Q: How does a small protein grip a site made largely of loops, where aromatic rings lie among charged and polar groups?

A: It has to cover nonpolar surface while offering partners to any polar groups it takes out of water.

Q: The target is a ricin B lectin domain-containing protein from Actinomycetes, possibly just one domain of it: MTIRRWAAAAAAILSVAVLTGSAQAAPTAAPVPSGPVVITNDAHTNYLVPDDTVGNAGTFLQVYYRQDHPFPRTFQFEQVNGRPGIFHWKSARTGNCADARAGEPGGSVYLAACTTNKSQWWILRSTDESPARWVLSPFLNEDVAVTGLFGDDNYAPLRELPNPNSPTTSQMWHFTRQ

The starting design is a 76-residue minibinder: MSLDELAEDVAYVLAFRDYKRKKNGEGPFTEEEFRSIARKFLKEGERKMGISLTDEEEEEFIEVVREKYNLLKYKF

Predicted starting complex, target first:
Amino acid sequence: MTIRRWAAAAAAILSVAVLTGSAQAAPTAAPVPSGPVVITNDAHTNYLVPDDTVGNAGTFLQVYYRQDHPFPRTFQFEQVNGRPGIFHWKSARTGNCADARAGEPGGSVYLAACTTNKSQWWILRSTDESPARWVLSPFLNEDVAVTGLFGDDNYAPLRELPNPNSPTTSQMWHFTRQ
Amino acid sequence: MSLDELAEDVAYVLAFRDYKRKKNGEGPFTEEEFRSIARKFLKEGERKMGISLTDEEEEEFIEVVREKYNLLKYKF
């Protein structure tokens, strides 16, 4: 009995879509919203939220599909002074800053008290779609992006982004103004 | 989304929930709990992909999830 029959077949069939987003498209710079936004994943339509009801320092960012949980869903982006295109990514509820640590692939994003540490600096890139989709990469490792996984109650890992002009749809996020 | 991508996502769910259970002083998943979570996510993924796995394929999926879960190196 082959343990991996469906995995091999699935991998062979579904690899094509990633290639259509090939490099060399000119970057576009949609304006980052100045007020609070709700963030949802382009692939899965789930919400990016903290894993508690407040947005405390020390909590992880996760994805959650159901709207009936009281997670604080809003974030805002504040440009780092003197650094165009680089932002603090904050819980709108608590003002805590999203922190990627070293930005390692597979790593988590968590909320922390805001500091001057560059682990709390984020590069936001917009796609050329309408409305724009957003790719969120740690300043300390531009080769990864926040990735929304399928389902609920699952953290939002940093996954490899080998070409920022070719994100997967799971690395593309909708910002909806509140 | 492929089944392999779904299995990886489910392995992250299980790892994350295991971390949260440990923080709350709860024990590890029983085998039944592990399988129940994996099956729930598989059913949701089947609807999204428009497919239906046989019982044998479902068991293979659960074992792939278990392999990925046991190999996770990432921290919370």
């Amino acid at each position: 009995m082959t343990i991996r029959r469906w995995a091999a077949a699935a991998a062979a069939i579904l690899s094509v879509a990633v290639l259509t987003g090939s490099a060399q498209a000119a970057p576009t710079a949609a304006p980052v919203p100045s007020g609070p936004v709700v963030i949802t994943n382009d692939a899965h339509t789930n919400y990016l939220v903290p894993d508690d009801t407040v947005g405390n320092a020390g909590t992880f960012l996760q994805v959650y599909y159901r709207q009936d949980h009281p997670f604080p869903r809003t974030f805002q982006f504040e440009q780092v002074n003197g650094r165009p295109g680089i932002f603090h990514w904050k819980s709108a509820r608590t003002g805590n800053c999203a922190d990627a640590r070293a930005g390692e692939p597979g790593g988590s994003v968590y909320l922390a008290a805001c500091t001057t540490n560059k682990s709390q600096w984020w590069i936001l890139r917009s796609t050329d779609e309408s409305p724009a989709r957003w790719v969120l990469s740690p300043f300390l490792n531009e080769d990864v992006a926040v990735t929304g996984l399928f389902g609920d109650d699952n953290y939002a890992p940093l996954r490899e982004l080998p070409n920022p002009n070719s994100p997967t749809t799971s690395q593309m996020w909708h910002f909806t103004r509140q | 989304m492929s089944l392999d991508e779904l299995a990886e996502d489910v392995a992250y769910v299980l790892a994350f929930r295991d971390y949260k259970r440990k923080k709350n002083g709860e024990g590890p998943f029983t085998e039944e709990e592990f399988r129940s979570i994996a099956r729930k996510f598989l059913k949701e993924g089947e609807r999204k992909m428009g497919i239906s796995l046989t019982d044998e394929e479902e068991e293979e999926f659960i074992e792939v999830v278990r392999e990925k879960y046991n190999l996770l190196k990432y921290k919370f």

What kind of evidence is there?

A: All the structures and binding effects here are computed, not measured. Each candidate carries mutations in the binder and is compared with the template, the best design so far.

Q: Do Glu44 to Thr, Tyr74 to Lys and Phe76 to Tyr make this a weaker binder?

A: Yes, it is predicted to be weaker. Position 44 is in the second helix, and the others are in the C-terminal tail. Neither the start nor this candidate has a reliable placement on the target, so contacts cannot explain the decline.

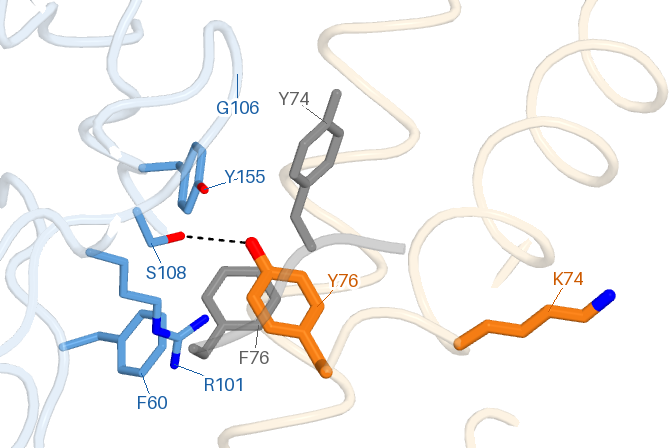
Phe76 to Tyr and Tyr74 to Lys, with target Arg101 and Tyr155; old side chains are gray, new ones orange and target residues blue. These views use one predicted model apiece and draw its polar contacts as dashes; a bond that most other predictions lack is treated as absent in the text.

Q: True or false: Tyr12 to Phe, Arg17 to Pro and Glu56 to Ala would cost some binding.

A: True, a loss is predicted, again without a dependable pose. Proline at 17 may disrupt the first helix, but its effect cannot be separated from those of nearby Phe12 and the third helix's Ala56.

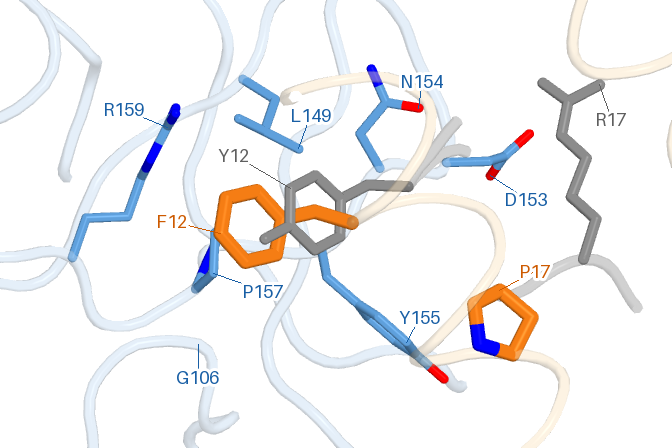
Tyr12 to Phe and Arg17 to Pro, with target Leu149, Asn154 and Tyr155.

Q: Should I expect Asp9 to Pro, Glu60 to Leu and Phe76 to Gln to boost binding?

A: No, expect a decline. The docking stays uncertain, though proline again lands in the first helix, where it cannot donate a backbone hydrogen bond.

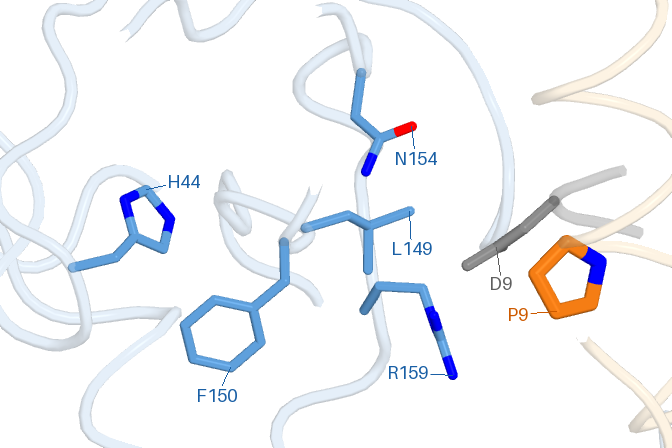
Asp9 to Pro, with target Phe150 and Arg159.

Q: Would Glu8 to Gly, Asp9 to Met and Phe16 to Val give a stronger or a weaker candidate?

A: Weaker, the prediction suggests. All three sit in the first helix, which glycine and valine may destabilize. There are no trustworthy contacts to consult.

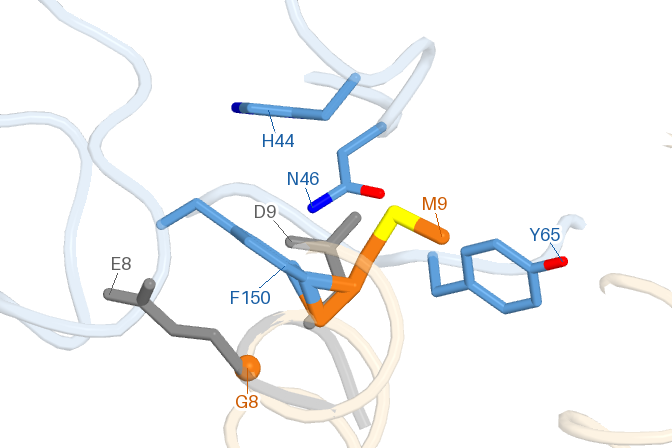
Asp9 to Met and Glu8 to Gly, with target Tyr65 and Phe150.

Q: How would Glu60 to Leu alone change engagement with the target?

A: It leaves predicted engagement about the same. Removing this charge from the third helix does not settle the binder into place, and the template stays.

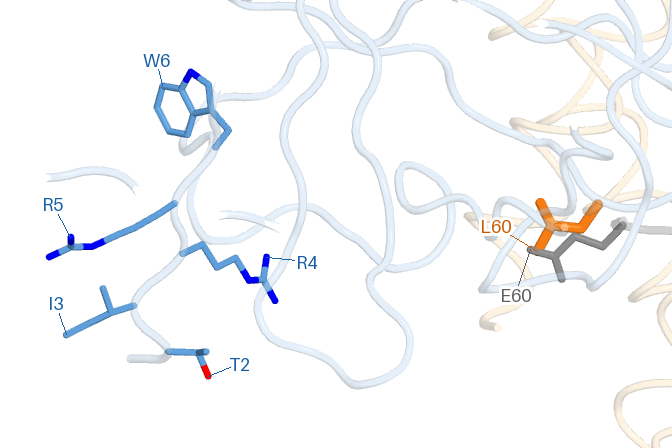
Glu60 to Leu, with target Ile3, Arg4 and Trp6.

Q: Does Asp9 to Ser weaken the binder?

A: Yes, modelled binding is weaker. This single mutation hints that the first helix's aspartate is useful, though no partner can yet be assigned to it.

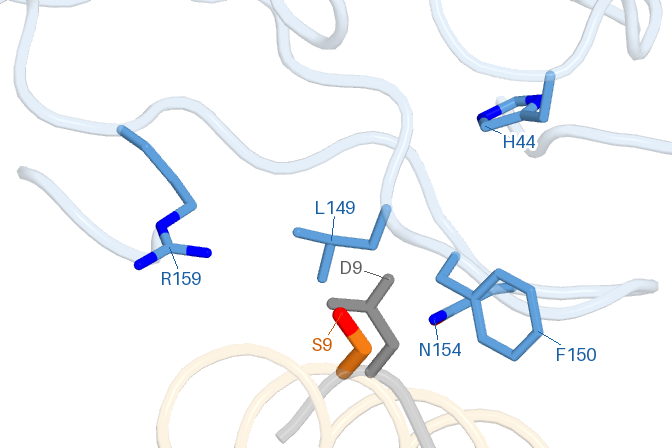
Asp9 to Ser, with target Phe150 and Arg159.

Q: True or false: Asp9 to Asn, Phe16 to Val and Phe76 to Gln would sacrifice binding.

A: True, computed binding falls. A charge and two aromatic rings go together, and with the pose unresolved, none can be singled out.

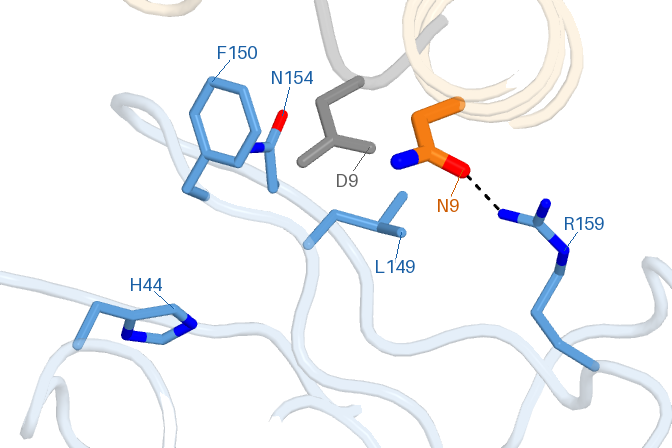
Asp9 to Asn, with target Leu149, Phe150 and Arg159.

Q: Should I expect a boost from Phe16 to Leu, Phe41 to Arg and Lys75 to Thr?

A: No, a decline is expected. The first and second helices each lose a ring and the tail loses a charge, but no credible pose shows which matters.

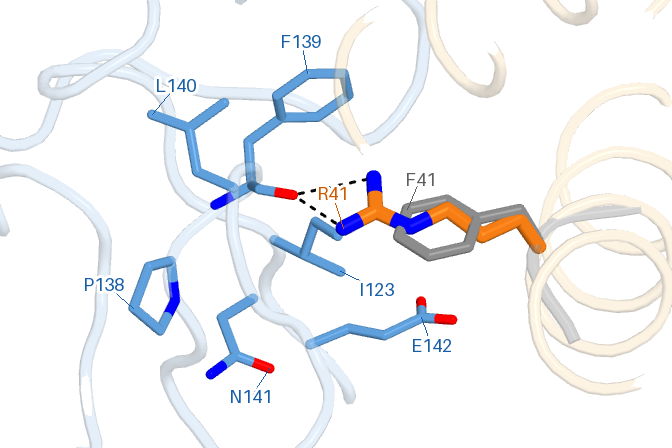
Phe41 to Arg, with target Phe139 and Glu142.

Q: Would Val13 to Ile, Lys20 to Met and Phe76 to Tyr be stronger or weaker?

A: Stronger, as predicted binding goes, and this becomes the template. A well-defined pose appears. On the first helix, Ile13 rests against target Asn154 and Met20 against target Phe60. Tyr76 lies against target Gly106, hydrogen bonding to its backbone and to target Tyr155. Methionine plausibly suits an aromatic neighbour better than charged lysine does, but the gain belongs to the set.

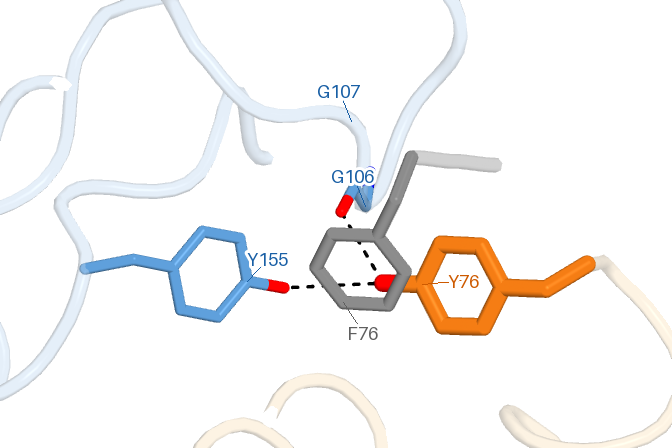
Phe76 to Tyr, with target Gly106 and Tyr155.

Q: How would Leu6 to Asn, Glu57 to Asp and Phe61 to Met change engagement?

A: They greatly weaken predicted engagement, and the defined pose is lost. In the template, the first helix's Leu6 leans on target Phe150, a role polar asparagine probably fills poorly. Glu57 and Phe61, in the third helix, have no lasting target contact, though they might support the fold.

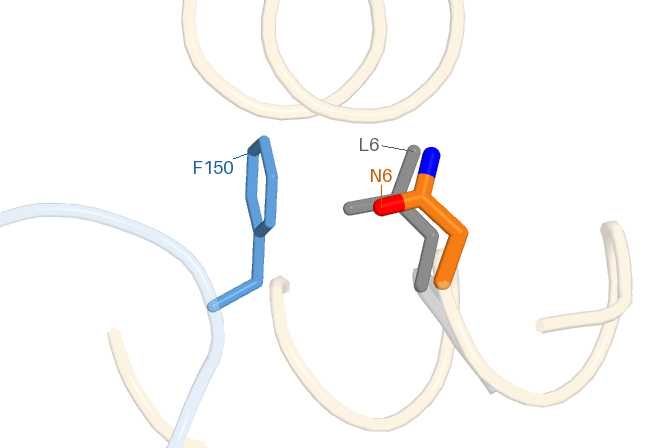
Leu6 to Asn, with target Phe150.

Q: Do Asp18 to Gln, Lys73 to Pro and Tyr74 to Lys make a weaker binder?

A: No, a far stronger one is predicted, and all three carry forward. Positions 18 and 74 make no persistent target contact before or after, and Pro73 only grazes target Pro105. Tyr76, however, trades its earlier hydrogen bonds for ones from its own backbone to target Arg101 and Ser108. The mutations may act by repositioning the tail, perhaps helped by proline's rigidity.

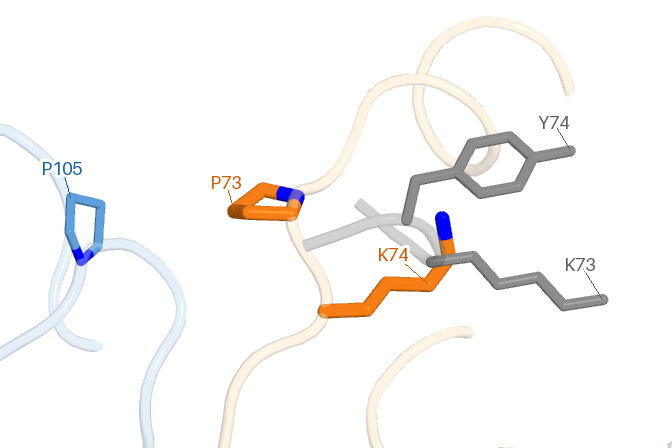
Lys73 to Pro and Tyr74 to Lys, with target Pro105.

Q: True or false: Tyr76 to Phe would cost some binding.

A: False; predicted binding improves, making this the template. Phe76 gives up contact with target Gly106 but keeps its backbone bonds to target Arg101 and Ser108 and its packing against target Tyr155. The tyrosine hydroxyl has no target partner in this arrangement, so removing it may spare the cost of taking it out of water.

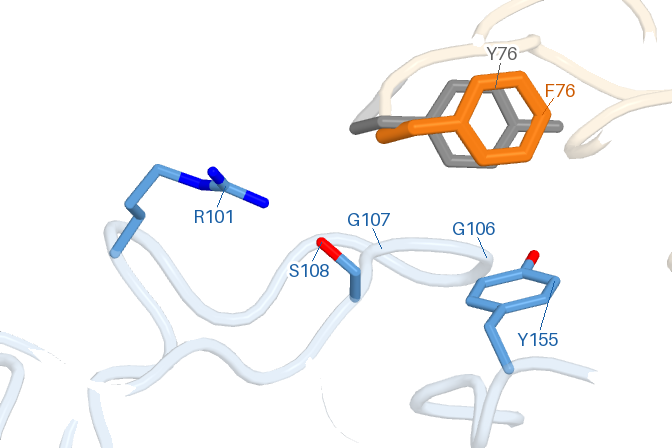
Tyr76 to Phe, with target Arg101, Ser108 and Tyr155.

Q: Should I expect Phe41 to Met, Glu44 to Lys and Lys48 to Ile to boost binding?

A: No, expect a steep decline, with no reliable docking. All three original residues press against target Phe150 from the second helix, and Lys48 also hydrogen bonds to target Tyr65. Isoleucine's side chain cannot make that bond, and the lost ring and reversed charge may add to the damage.

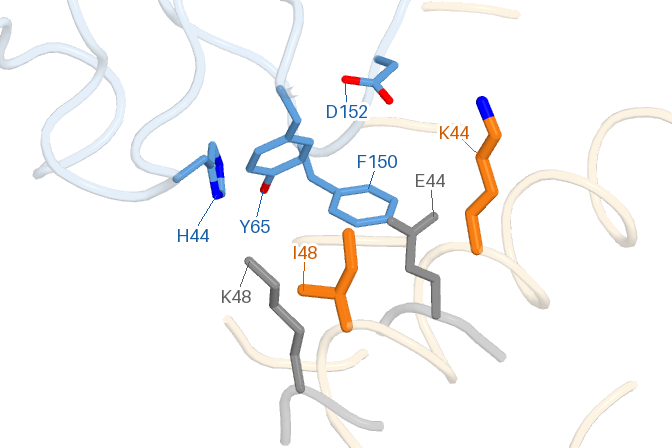
Lys48 to Ile and Glu44 to Lys, with target Tyr65 and Phe150.

Q: Would Leu6 to Val alone be a stronger or a weaker candidate?

A: Far weaker, by prediction. Valine is still hydrophobic, but apparently too short to keep leucine's contact with target Phe150. Target Leu149 also meets binder Ile13 instead of Tyr12, suggesting that the first helix shifts.

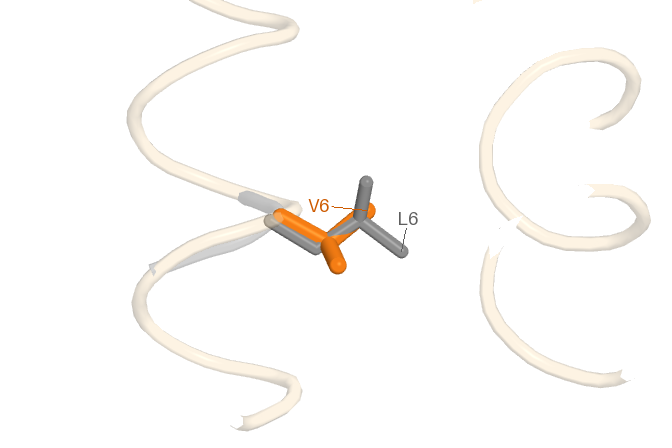
Leu6 to Val, with no target residue near enough to draw.

Q: How would Met1 to Leu, Tyr69 to Phe and Phe76 to Tyr affect engagement?

A: They weaken modelled engagement. Leu1 keeps methionine's contact with target Phe150, and position 69 in the third helix stays out of the interface. Residue 76 loses its backbone bond to target Ser108, consistent with the earlier preference for phenylalanine, although the other mutations may contribute.

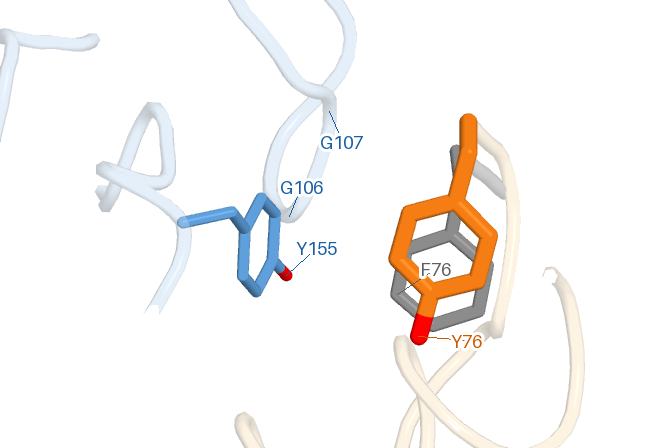
Phe76 to Tyr, with target Gly106, Gly107 and Tyr155.

Q: Do Arg17 to Leu, Lys75 to Leu and Phe76 to Leu weaken the binder?

A: Yes, predicted binding is much weaker, and the placement becomes uncertain. Leucine can reproduce neither Arg17's hydrogen bond to target Asn154 nor Lys75's salt bridge to target Glu104. It may also fit target Tyr155 less well than a flat ring does.

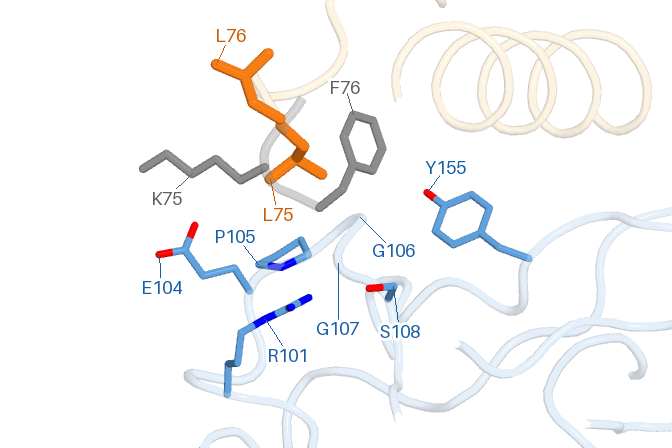
Lys75 to Leu and Phe76 to Leu, with target Glu104 and Tyr155.

Q: True or false: Leu6 to Ile, Phe41 to Leu and Pro73 to Trp would lose binding.

A: True, a large loss is computed. Ile6 still reaches target Phe150, but Leu41 only brushes it, and target Leu149 again switches from binder Tyr12 to Ile13. Trp73 loses the light touch on target Pro105. Phe76's backbone bonds disappear, while binder Phe16 now meets target Ser108. Both the helical packing and the tail seem disturbed.

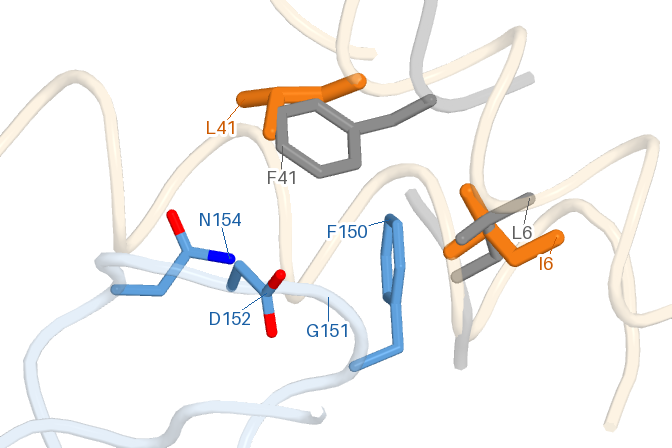
Phe41 to Leu and Leu6 to Ile, with target Phe150 and Asn154.

Q: Should I expect a boost from Leu6 to Val, Phe16 to Tyr and Phe76 to Tyr?

A: No, expect a sharp drop and no dependable pose. Val6 and Tyr76 are each disfavored in single comparisons, so this says little about adding a hydroxyl to Phe16, which nestles against target Phe60 and Tyr155 in the template.

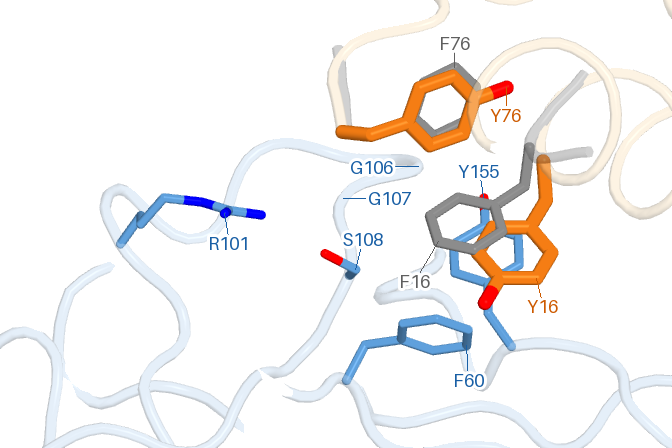
Phe76 to Tyr and Phe16 to Tyr, with target Phe60 and Tyr155.

Q: Which design comes out best overall?

A: The template that follows Tyr76 to Phe, predicted to bind far better than the start. It carries Val13 to Ile, Asp18 to Gln, Lys20 to Met, Lys73 to Pro and Tyr74 to Lys, with the original Phe76 restored.

Its sequence is: MSLDELAEDVAYILAFRQYMRKKNGEGPFTEEEFRSIARKFLKEGERKMGISLTDEEEEEFIEVVREKYNLLPKKF

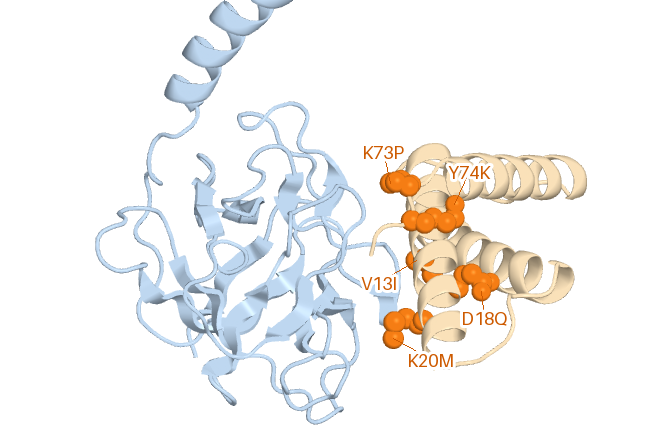
The whole final complex, with the target pale blue, the binder pale orange and side chains that differ from the start as orange spheres.

Q: What does this target want from a binder?

A: The predictions favor surrounding target Phe150 with the hydrophobic Met1, Leu6 and Phe41, joined by Asp9, Glu44 and Lys48. Along the first helix, Tyr12 covers target Leu149, Tyr155 and Pro157, Ile13 meets target Asn154, and nonpolar Phe16 and Met20 cover target Phe60.

Polar partners complete the modelled interface. Acidic Glu8 and Asp9 pair with target Arg159, and basic Lys75 with target Glu104, while Arg17 and Lys48 hydrogen bond to target Asn154 and Tyr65, respectively. The favored tail includes Pro73 and ends in phenylalanine, set against target Tyr155 with its backbone bonded to target Arg101 and Ser108.

Single mutations argue against valine at 6, tyrosine at 76 in this tail and, in the starting design, serine at 9. Less certainly, since these mutations come in groups, the predictions disfavor prolines within the first helix, removing interface rings, and swapping the bonded basic residues for hydrophobic ones.